# Designing a minibinder for an LpdD-like chaperone-like domain

The site on this target is built mostly from strands, where aromatic and aliphatic side chains lie among a few polar groups. A binder has to cover that nonpolar surface while accommodating the polar groups it cuts off from water. The target is an LpdD-like chaperone-like domain-containing protein from unclassified candidate division NC10, and the sequence used may be one domain of it.

Target sequence: MQFEFDAGAGRHRVWGTAFVSQEGLAVNLVGGDVPHIGAVAISIPRPSRADARRRSATTSVFALLGHKEDELARPFAASLAQALGRTTVVVAGVHIRRAGPGDIAKVFENAGRAVETIIARVKAPSRDR

Starting minibinder: MTNREITKESAEFLTEMLEALEEAREEHKGDESVKYLRVEFKAPNGNPVVVVVPKDEEVLERILKALRIAISQFKEGLQ

Folding the sequences together gives this model.
Amino acid sequence: MQFEFDAGAGRHRVWGTAFVSQEGLAVNLVGGDVPHIGAVAISIPRPSRADARRRSATTSVFALLGHKEDELARPFAASLAQALGRTTVVVAGVHIRRAGPGDIAKVFENAGRAVETIIARVKAPSRDR
Amino acid sequence: MTNREITKESAEFLTEMLEALEEAREEHKGDESVKYLRVEFKAPNGNPVVVVVPKDEEVLERILKALRIAISQFKEGLQ
């Protein structure tokens, strides 16, 4: 299963492609003024230590020096792995030139909406098969 | 830049990361004095990337498996 997604508009828009299998979830997440690879996050689901009936995730982030995409890639991958119970790899390339705190907040909000879209698409009944 | 171009760059980047990690894992196999693997490779844009991961077999195998699956998924999407 493969699908494109986006959220937001203008320079705060995030977009990309999700690749879904029983073995895992791989996501390209791009946005801002110049899309490029800035970070990779790998999130592996596990039972929560506080409550084994709930899911948590262990997330590793590998960021290019001087890029802030790891601040976005980590919660993005962790949310998907936790919600979907699948190992998740996110390749993130979101960069806004001369970004202020308001720009960063907007991008994070849009990324959260993209996460919700991906979760909904993956959990949807497979009636189209 | 298109979703296809991004997917191709992502596959290349993860492949370089995977190969560097596998090489470092094999180089330090059985050496209990090494606690972390430090690898260096080039991103598709030519920028240097340094990755440090614990030399813990369970953690390494899960990371390597995740990378292999993601690379395969991206390449399948390129067809």

Every statement about binding here was inferred from predicted structures, with nothing measured.

In the starting model, the binder's first helix ran from target Glu4 and Trp15 past target Asn28 to target Val40. Its second strand lay against target Phe62 and Leu64, and its second helix reached from target Ile44 to target Phe19. Below, residues belong to the binder unless marked as the target's.

## Leu14 to Ile, Gly77 to Gln

With isoleucine in place of Leu14 and glutamine in place of Gly77, the variant ranked worse than the starting design. Leu14, in the first helix, had rested on target Val40 and Val91, but isoleucine reached only the former. Gln77 settled against target Phe19, which glycine had only grazed, and Phe13 added target Gly38 and Ala39. Poorer packing at position 14 may have outweighed those gains.

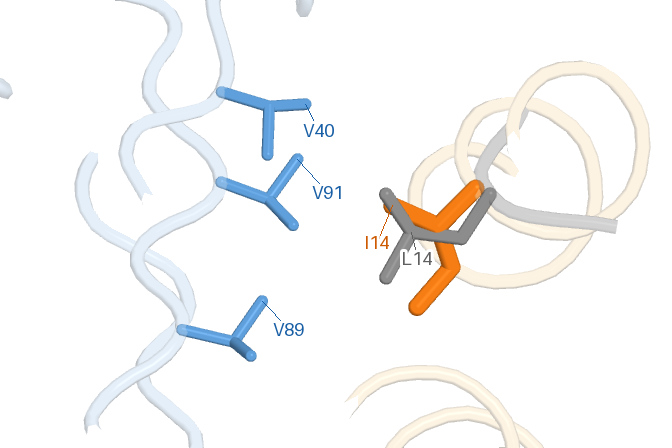
Isoleucine in place of Leu14 near target Val40, Val89 and Val91, with the old side chain gray, the new one orange and target residues blue. These views use one predicted model apiece and draw its polar contacts as dashes; the text follows the consensus of the predictions, so the two can differ.

## Ser10 to Ile, Leu67 to Ile

Isoleucine in place of both Ser10 and Leu67 was predicted to weaken binding. Ser10, in the first helix, had hydrogen-bonded to target Asn28. Isoleucine pressed against that amide and target Ile37 instead, plausibly covering a polar group without offering it a partner. In the second helix, position 67 stayed on target Ile42.

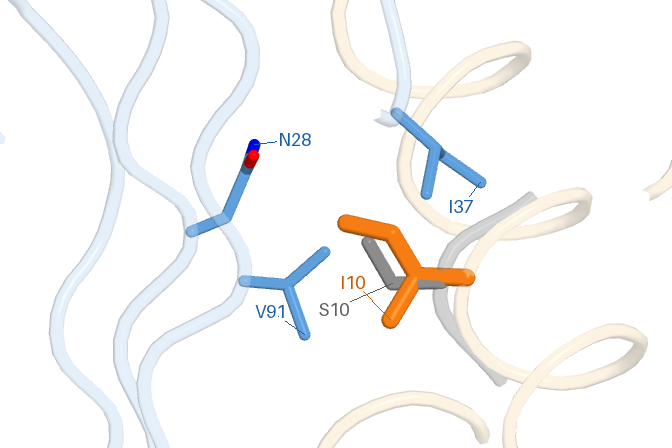
Isoleucine in place of Ser10, beside target Asn28, Ile37 and Val91.

## Phe13 to Trp, Val51 to Ala

Tryptophan in place of Phe13, with alanine in place of Val51, left the ranking about the same. The larger ring in the first helix kept target Ile37 and Val40 and added target Leu64. On the strand, Ala51 still met target Phe62, and Val50 formed a backbone hydrogen bond with target Ala63. These additions brought no net benefit, perhaps because the smaller alanine offset them.

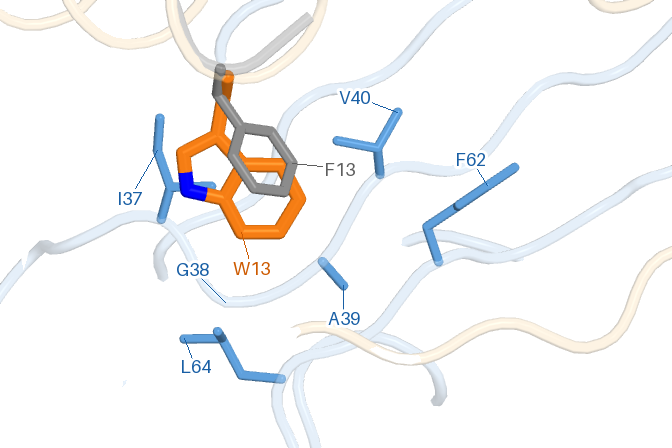
Tryptophan in place of Phe13, with target Ile37, Val40, Phe62 and Leu64.

## Leu14 to Glu, Ile63 to Val

A variant carrying glutamate in place of Leu14 and valine in place of Ile63 ranked far worse. Glu14 stayed beside target Val91 but lost target Val40, while Val63 in the second helix picked up target Phe62. A likely cost was stripping water from a carboxylate on a nonpolar patch.

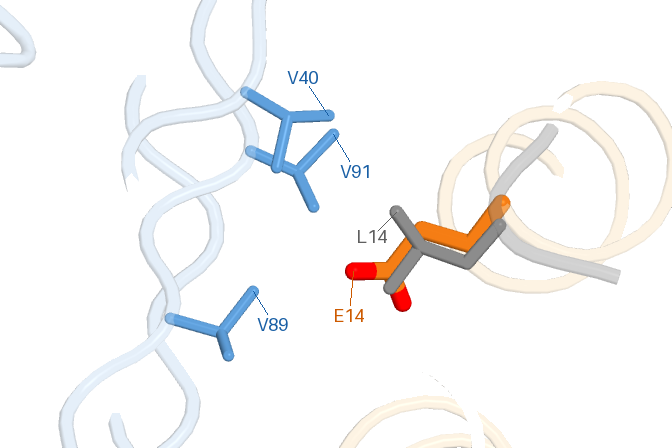
Glutamate in place of Leu14, near target Val40, Val89 and Val91.

## Asn3 to Asp, Ser10 to Asp

Aspartate in place of both Asn3 and Ser10 was expected to reduce affinity sharply. The binder could not be placed reliably, so its new contacts were unknown. Asn3, early in the first helix, had hydrogen-bonded to target Glu4 and Thr17, and Ser10 to target Asn28. Repulsion from the glutamate and burial of charge at position 10 were both possible causes.

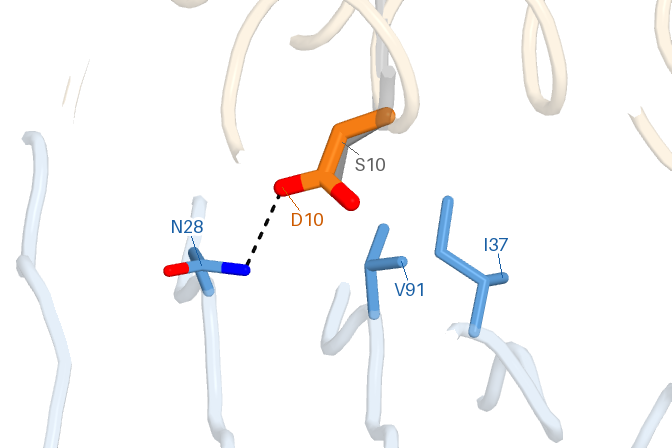
Aspartate in place of Ser10, with target Asn28, Ile37 and Val91.

## Asn3 to Thr, Phe74 to Trp

Threonine in place of Asn3 and tryptophan in place of Phe74 made little difference to predicted binding. Thr3 gave up the hydrogen bonds to target Glu4 and Thr17. In the second helix, Trp74 kept the phenylalanine's contacts with target Phe19, Ala26, Asn28 and Val91 and added target Val27. Either both swaps were tolerated or their effects cancelled.

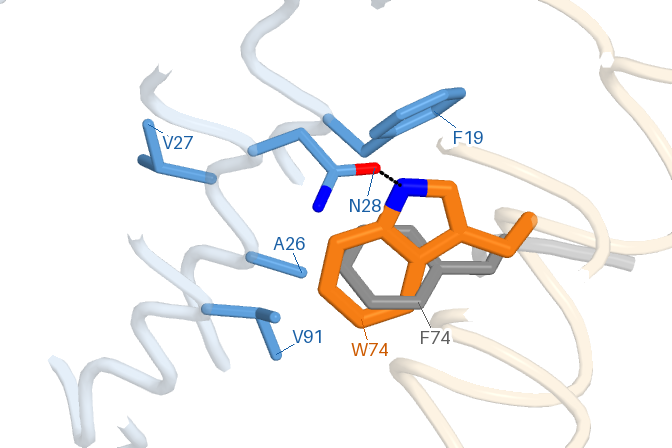
Tryptophan in place of Phe74, among target Phe19, Ala26, Val27, Asn28 and Val91.

## Ile69 to Asn, Ala70 to Phe

The variant with asparagine in place of Ile69 and phenylalanine in place of Ala70 underperformed badly in silico. Position 69, in the second helix, remained against target Glu23. Ala70 had sat on target Val89, and the ring now also spread over target Gly24, Leu25 and Ala26, while Gln73 lost its packing against target Phe19. The ring may have crowded a spot where the helix needed to lie close.

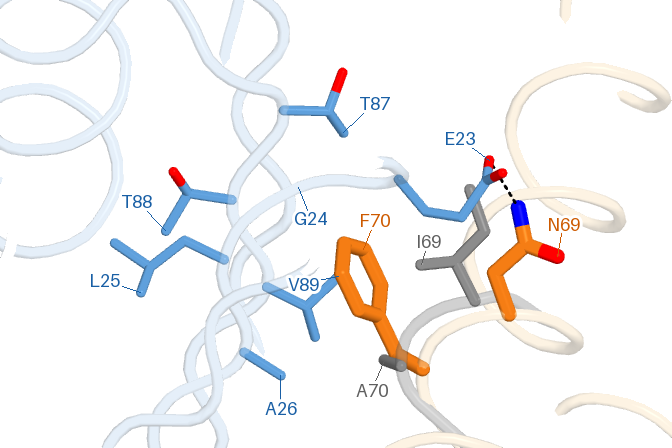
Phenylalanine in place of Ala70 and asparagine in place of Ile69, near target Glu23, Gly24, Leu25, Ala26 and Val89.

## Ser10 to Asn, Ile63 to Val

Asparagine in place of Ser10, together with valine in place of Ile63, was predicted to strengthen binding. Asn10 preserved both the hydrogen bond to target Asn28 and the contact with target Val91. Its longer side chain, able to donate and accept hydrogen bonds, may have fitted the target amide better. Val63 lay against target Phe62, whereas isoleucine had only brushed target Ile42 and Ser60. Both swaps were carried forward in the new best design so far.

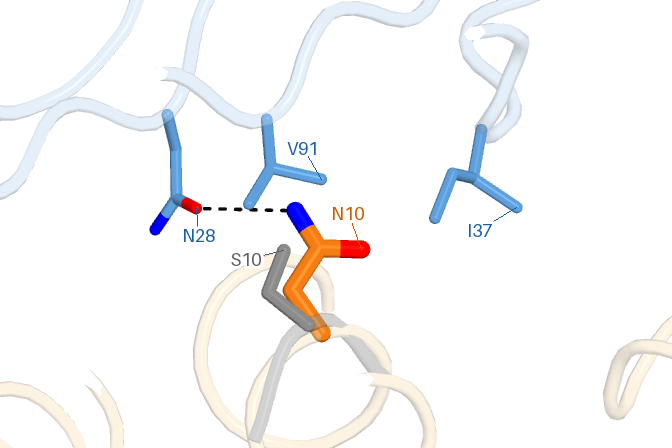
Asparagine in place of Ser10, beside target Asn28, Ile37 and Val91.

## Glu23 to Lys, Arg25 to Tyr

With lysine in place of Glu23 and tyrosine in place of Arg25, the binder ranked about level with the best design so far. Neither of these first-helix positions made lasting contact with the target before or after, which probably explains why even a charge reversal mattered little.

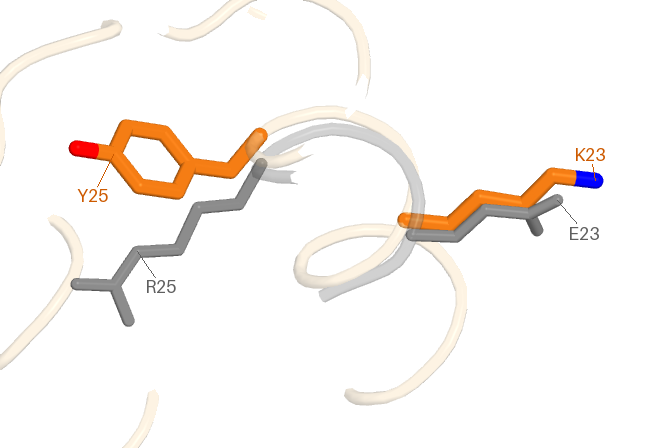
Lysine in place of binder Glu23 and tyrosine in place of Arg25, with no target residue near enough to draw.

## Asn47 to Tyr, Val63 to Ile

Expected affinity was essentially unchanged by tyrosine in place of Asn47 and isoleucine in place of Val63. Asn47, on the strand, had skimmed target His36, and tyrosine found no steady partner. The restored Ile63 met target Phe62 as valine had. This suggested that Asn10 had supplied most of the earlier gain, and that Glu14 had caused the large drop when paired with Val63.

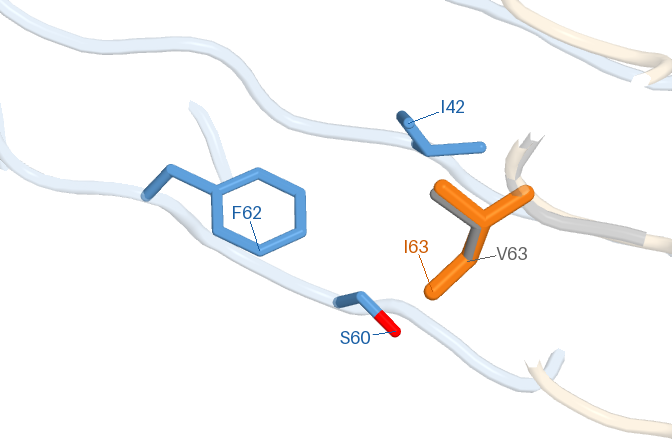
Isoleucine in place of Val63, with target Ile42, Ser60 and Phe62.

## Val51 to Ile, Gln73 to Leu

With isoleucine in place of Val51 and leucine in place of Gln73, the variant outperformed the best design so far in silico. Ile51 kept a slightly larger side chain on target Phe62. Gln73 had hydrogen-bonded to target Ser21 and the backbone of target Phe19 and Gly24. Leucine gave up those bonds, kept the packing against target Phe19 and Ala26, and added target Leu25, while Ala66 gained target Ile42.

Hydrogen bonds at an interface replace bonds to water, so their net value can be small, and nonpolar burial may have been worth more here. Neither swap was tested alone, and both were carried forward.

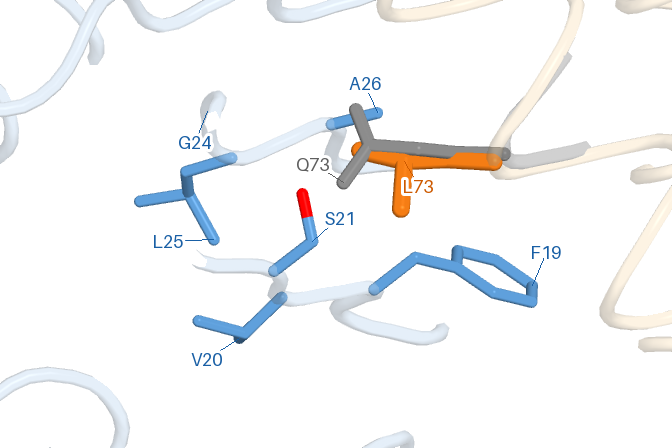
Leucine in place of Gln73, near target Phe19, Ser21, Gly24, Leu25 and Ala26.

## Phe13 to Leu, Leu73 to Thr

Leucine in place of Phe13 and threonine in place of Leu73 were expected to reduce affinity. Leu13 held target Ile37 and Leu64 but no longer reached target Val40. Thr73 made a hydrogen bond to target Ser21 and lost target Leu25. Both side chains had shrunk, and the new bond apparently did not repay the lost packing.

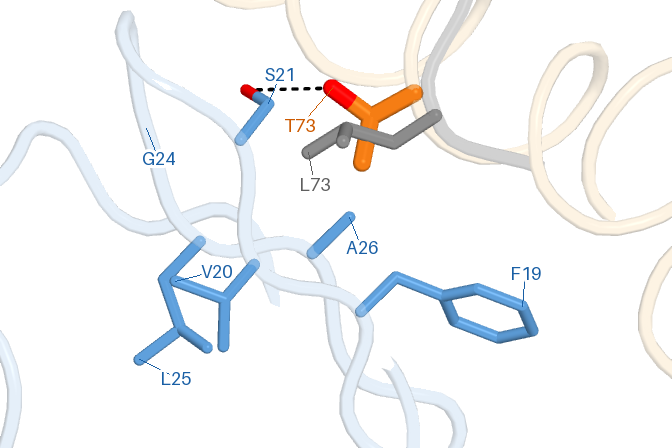
Threonine in place of Leu73, near target Phe19, Ser21, Leu25 and Ala26.

## Asn10 to Tyr, Ile51 to Val

Putting tyrosine in place of Asn10 and valine in place of Ile51 gave a variant that ranked worse. Tyr10 touched target Asn28, Ile37 and Val91 but lacked the hydrogen bond, and Phe74 slipped off target Asn28. Val51 remained on target Phe62. The missing bond was a plausible cause, though the smaller strand residue may have contributed.

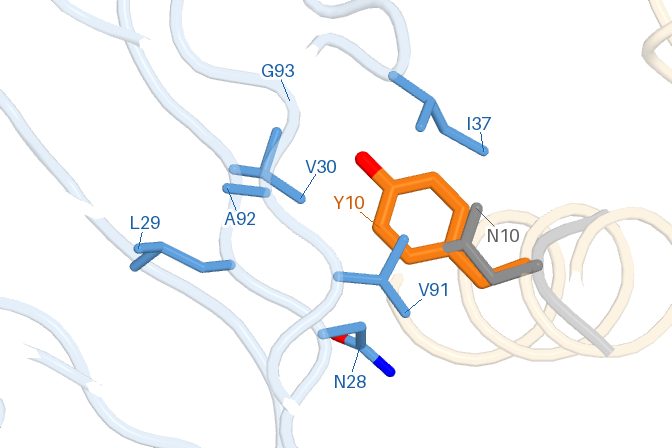
Tyrosine in place of Asn10, with target Asn28, Val30, Ile37 and Val91.

## Ile6 to Phe, Thr7 to Leu

Phenylalanine in place of Ile6 and leucine in place of Thr7 were predicted to weaken binding greatly. In the first helix, Phe6 kept target Trp15 and Val30 but exchanged target Asn28 for target Pro35. Leu7 stayed on target Phe19 but could not supply threonine's hydrogen bond to target Asn28. The target amide had again lost a partner, and contacts lost by Asn3 and Asn10 suggested that the added bulk also disturbed the helix's fit.

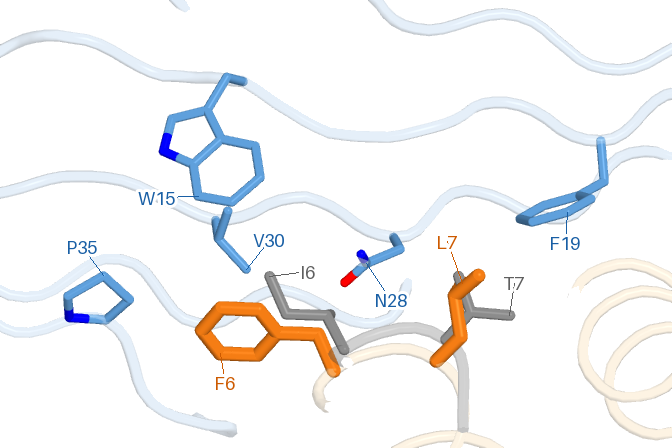
Phenylalanine in place of Ile6 and leucine in place of Thr7, with target Trp15, Phe19, Asn28, Val30 and Pro35.

## Asn10 to Val, Val49 to Phe

Given valine in place of Asn10 and phenylalanine in place of Val49, the binder ranked far worse. Val10 retained target Ile37 and Val91 without the bond to target Asn28, and Asn3 lost its bond to target Thr17. On the strand, Phe49 covered target Phe62, Ala63 and Leu64, where valine had made only glancing contact. That wider coverage either failed to compensate for the first helix's losses or added strain of its own.

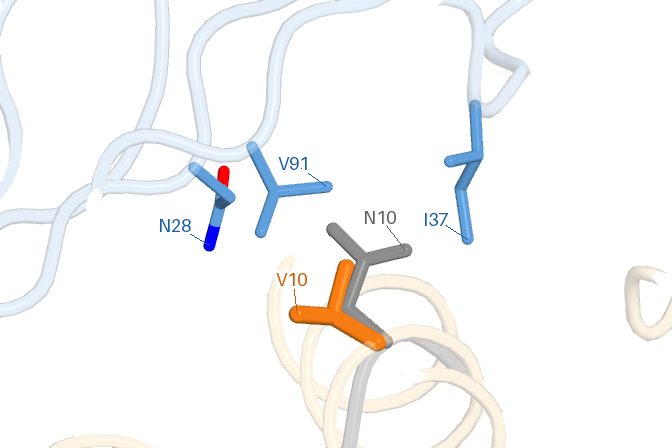
Valine in place of Asn10, beside target Asn28, Ile37 and Val91.

## Val53 to Ile, Leu73 to Phe

The pairing of isoleucine in place of Val53 with phenylalanine in place of Leu73 underperformed in silico. Strand position 53 stayed on target Phe62. Phe73 kept leucine's partners and added target Ser21 and Gly24, but Ile69 parted from target Glu23 and Asn10 from target Ile37. The larger residues may have shifted the binder, although the contacts gave no clear explanation.

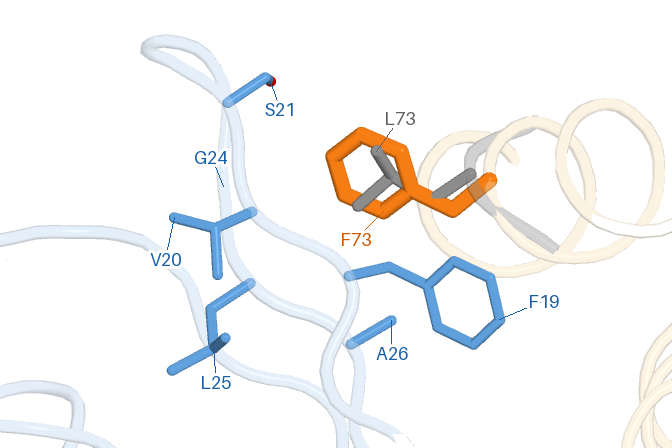
Phenylalanine in place of Leu73, near target Phe19, Ser21, Gly24, Leu25 and Ala26.

## Asn10 to Met, Leu73 to Trp

Methionine in place of Asn10, combined with tryptophan in place of Leu73, was expected to reduce affinity severely. The prediction yielded no trustworthy arrangement of the complex. Methionine is a poor substitute for the amide that had bonded to target Asn28, and tryptophan may have been too large for leucine's place against target Phe19, Leu25 and Ala26.

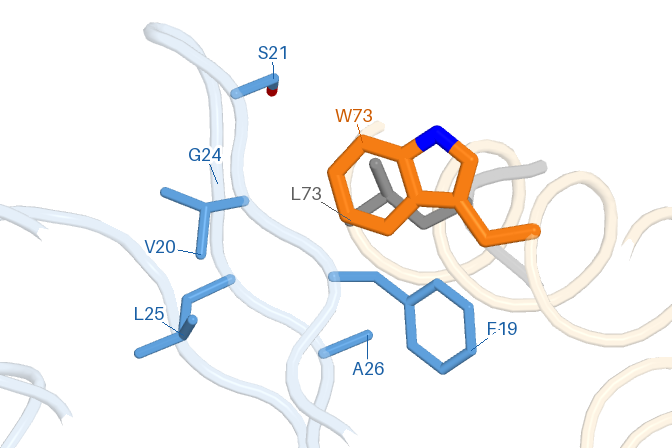
Tryptophan in place of Leu73, with target Phe19, Ser21, Gly24, Leu25 and Ala26.

## Asn3 to Tyr, Ala24 to Glu

The ranking hardly moved with tyrosine in place of Asn3 and glutamate in place of Ala24. Tyr3 still lay against target Glu4, Trp15 and Gly16 but made neither of asparagine's hydrogen bonds. Position 24, farther along the same helix, had no steady target contact in either form. As with threonine earlier, the bonds at position 3 appeared dispensable.

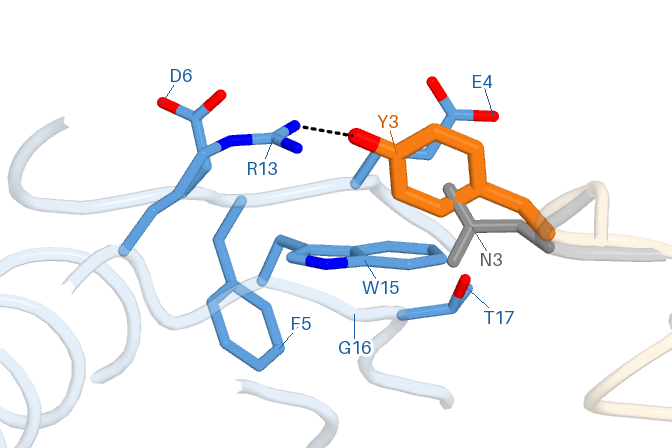
Tyrosine in place of Asn3, near target Glu4, Trp15, Gly16 and Thr17.

## Asn10 to Leu, Gly77 to Val

Leucine in place of Asn10 and valine in place of Gly77 were predicted to weaken binding by a wide margin. Leu10 covered target Asn28 without hydrogen-bonding to it. Val77, near the end of the second helix, made firmer contact with target Gln2 and Phe19, while Asn3 lost its packing against target Glu4, Trp15 and Gly16. The lost bond, new bulk at position 77, or both could have been responsible.

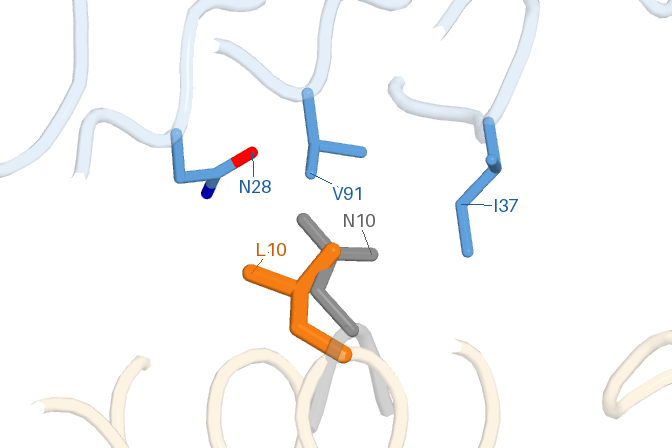
Leucine in place of Asn10, beside target Asn28, Ile37 and Val91.

## The design with Asn10, Ile51, Val63 and Leu73

The best design overall carried asparagine in place of Ser10, isoleucine in place of Val51, valine in place of Ile63 and leucine in place of Gln73. It ranked far better than the start, and its interface was predicted with confidence.

Final sequence: MTNREITKENAEFLTEMLEALEEAREEHKGDESVKYLRVEFKAPNGNPVVIVVPKDEEVLERVLKALRIAISLFKEGLQ

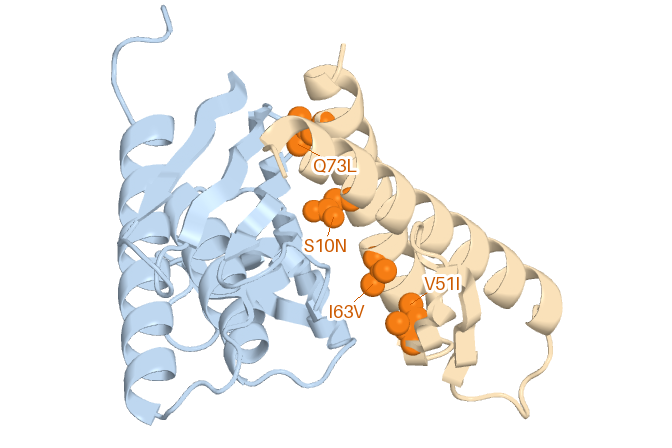
The whole final complex, with the target pale blue, the binder pale orange and side chains that differ from the start as orange spheres.

## What this target wants from a binder

The predictions favored a broad nonpolar interface that still gave target Asn28 its hydrogen-bond partners, here Thr7 and Asn10. Position 10 did best with a small, neutral, polar side chain. Every variant with a nonpolar, aromatic or acidic residue there ranked lower, although each also carried a second swap.

Around that polar center, the favored design placed Phe13 and Leu14 over target Val40, Phe74 between target Phe19 and Val91, and aliphatic residues at 51, 53 and 63 against target Phe62. It kept position 70 small and had leucine at 73, where variants with polar or aromatic residues fared worse. Position 3 accepted other neutral residues, and swaps at 23, 24, 25 and 47 appeared to matter little.

The predictions argued against acidic residues at 10 or 14, against removing the polar partners of target Asn28, and against the bulkier combinations tried around positions 6, 7, 70 and 77. Larger side chains often touched more of the target without improving predicted binding.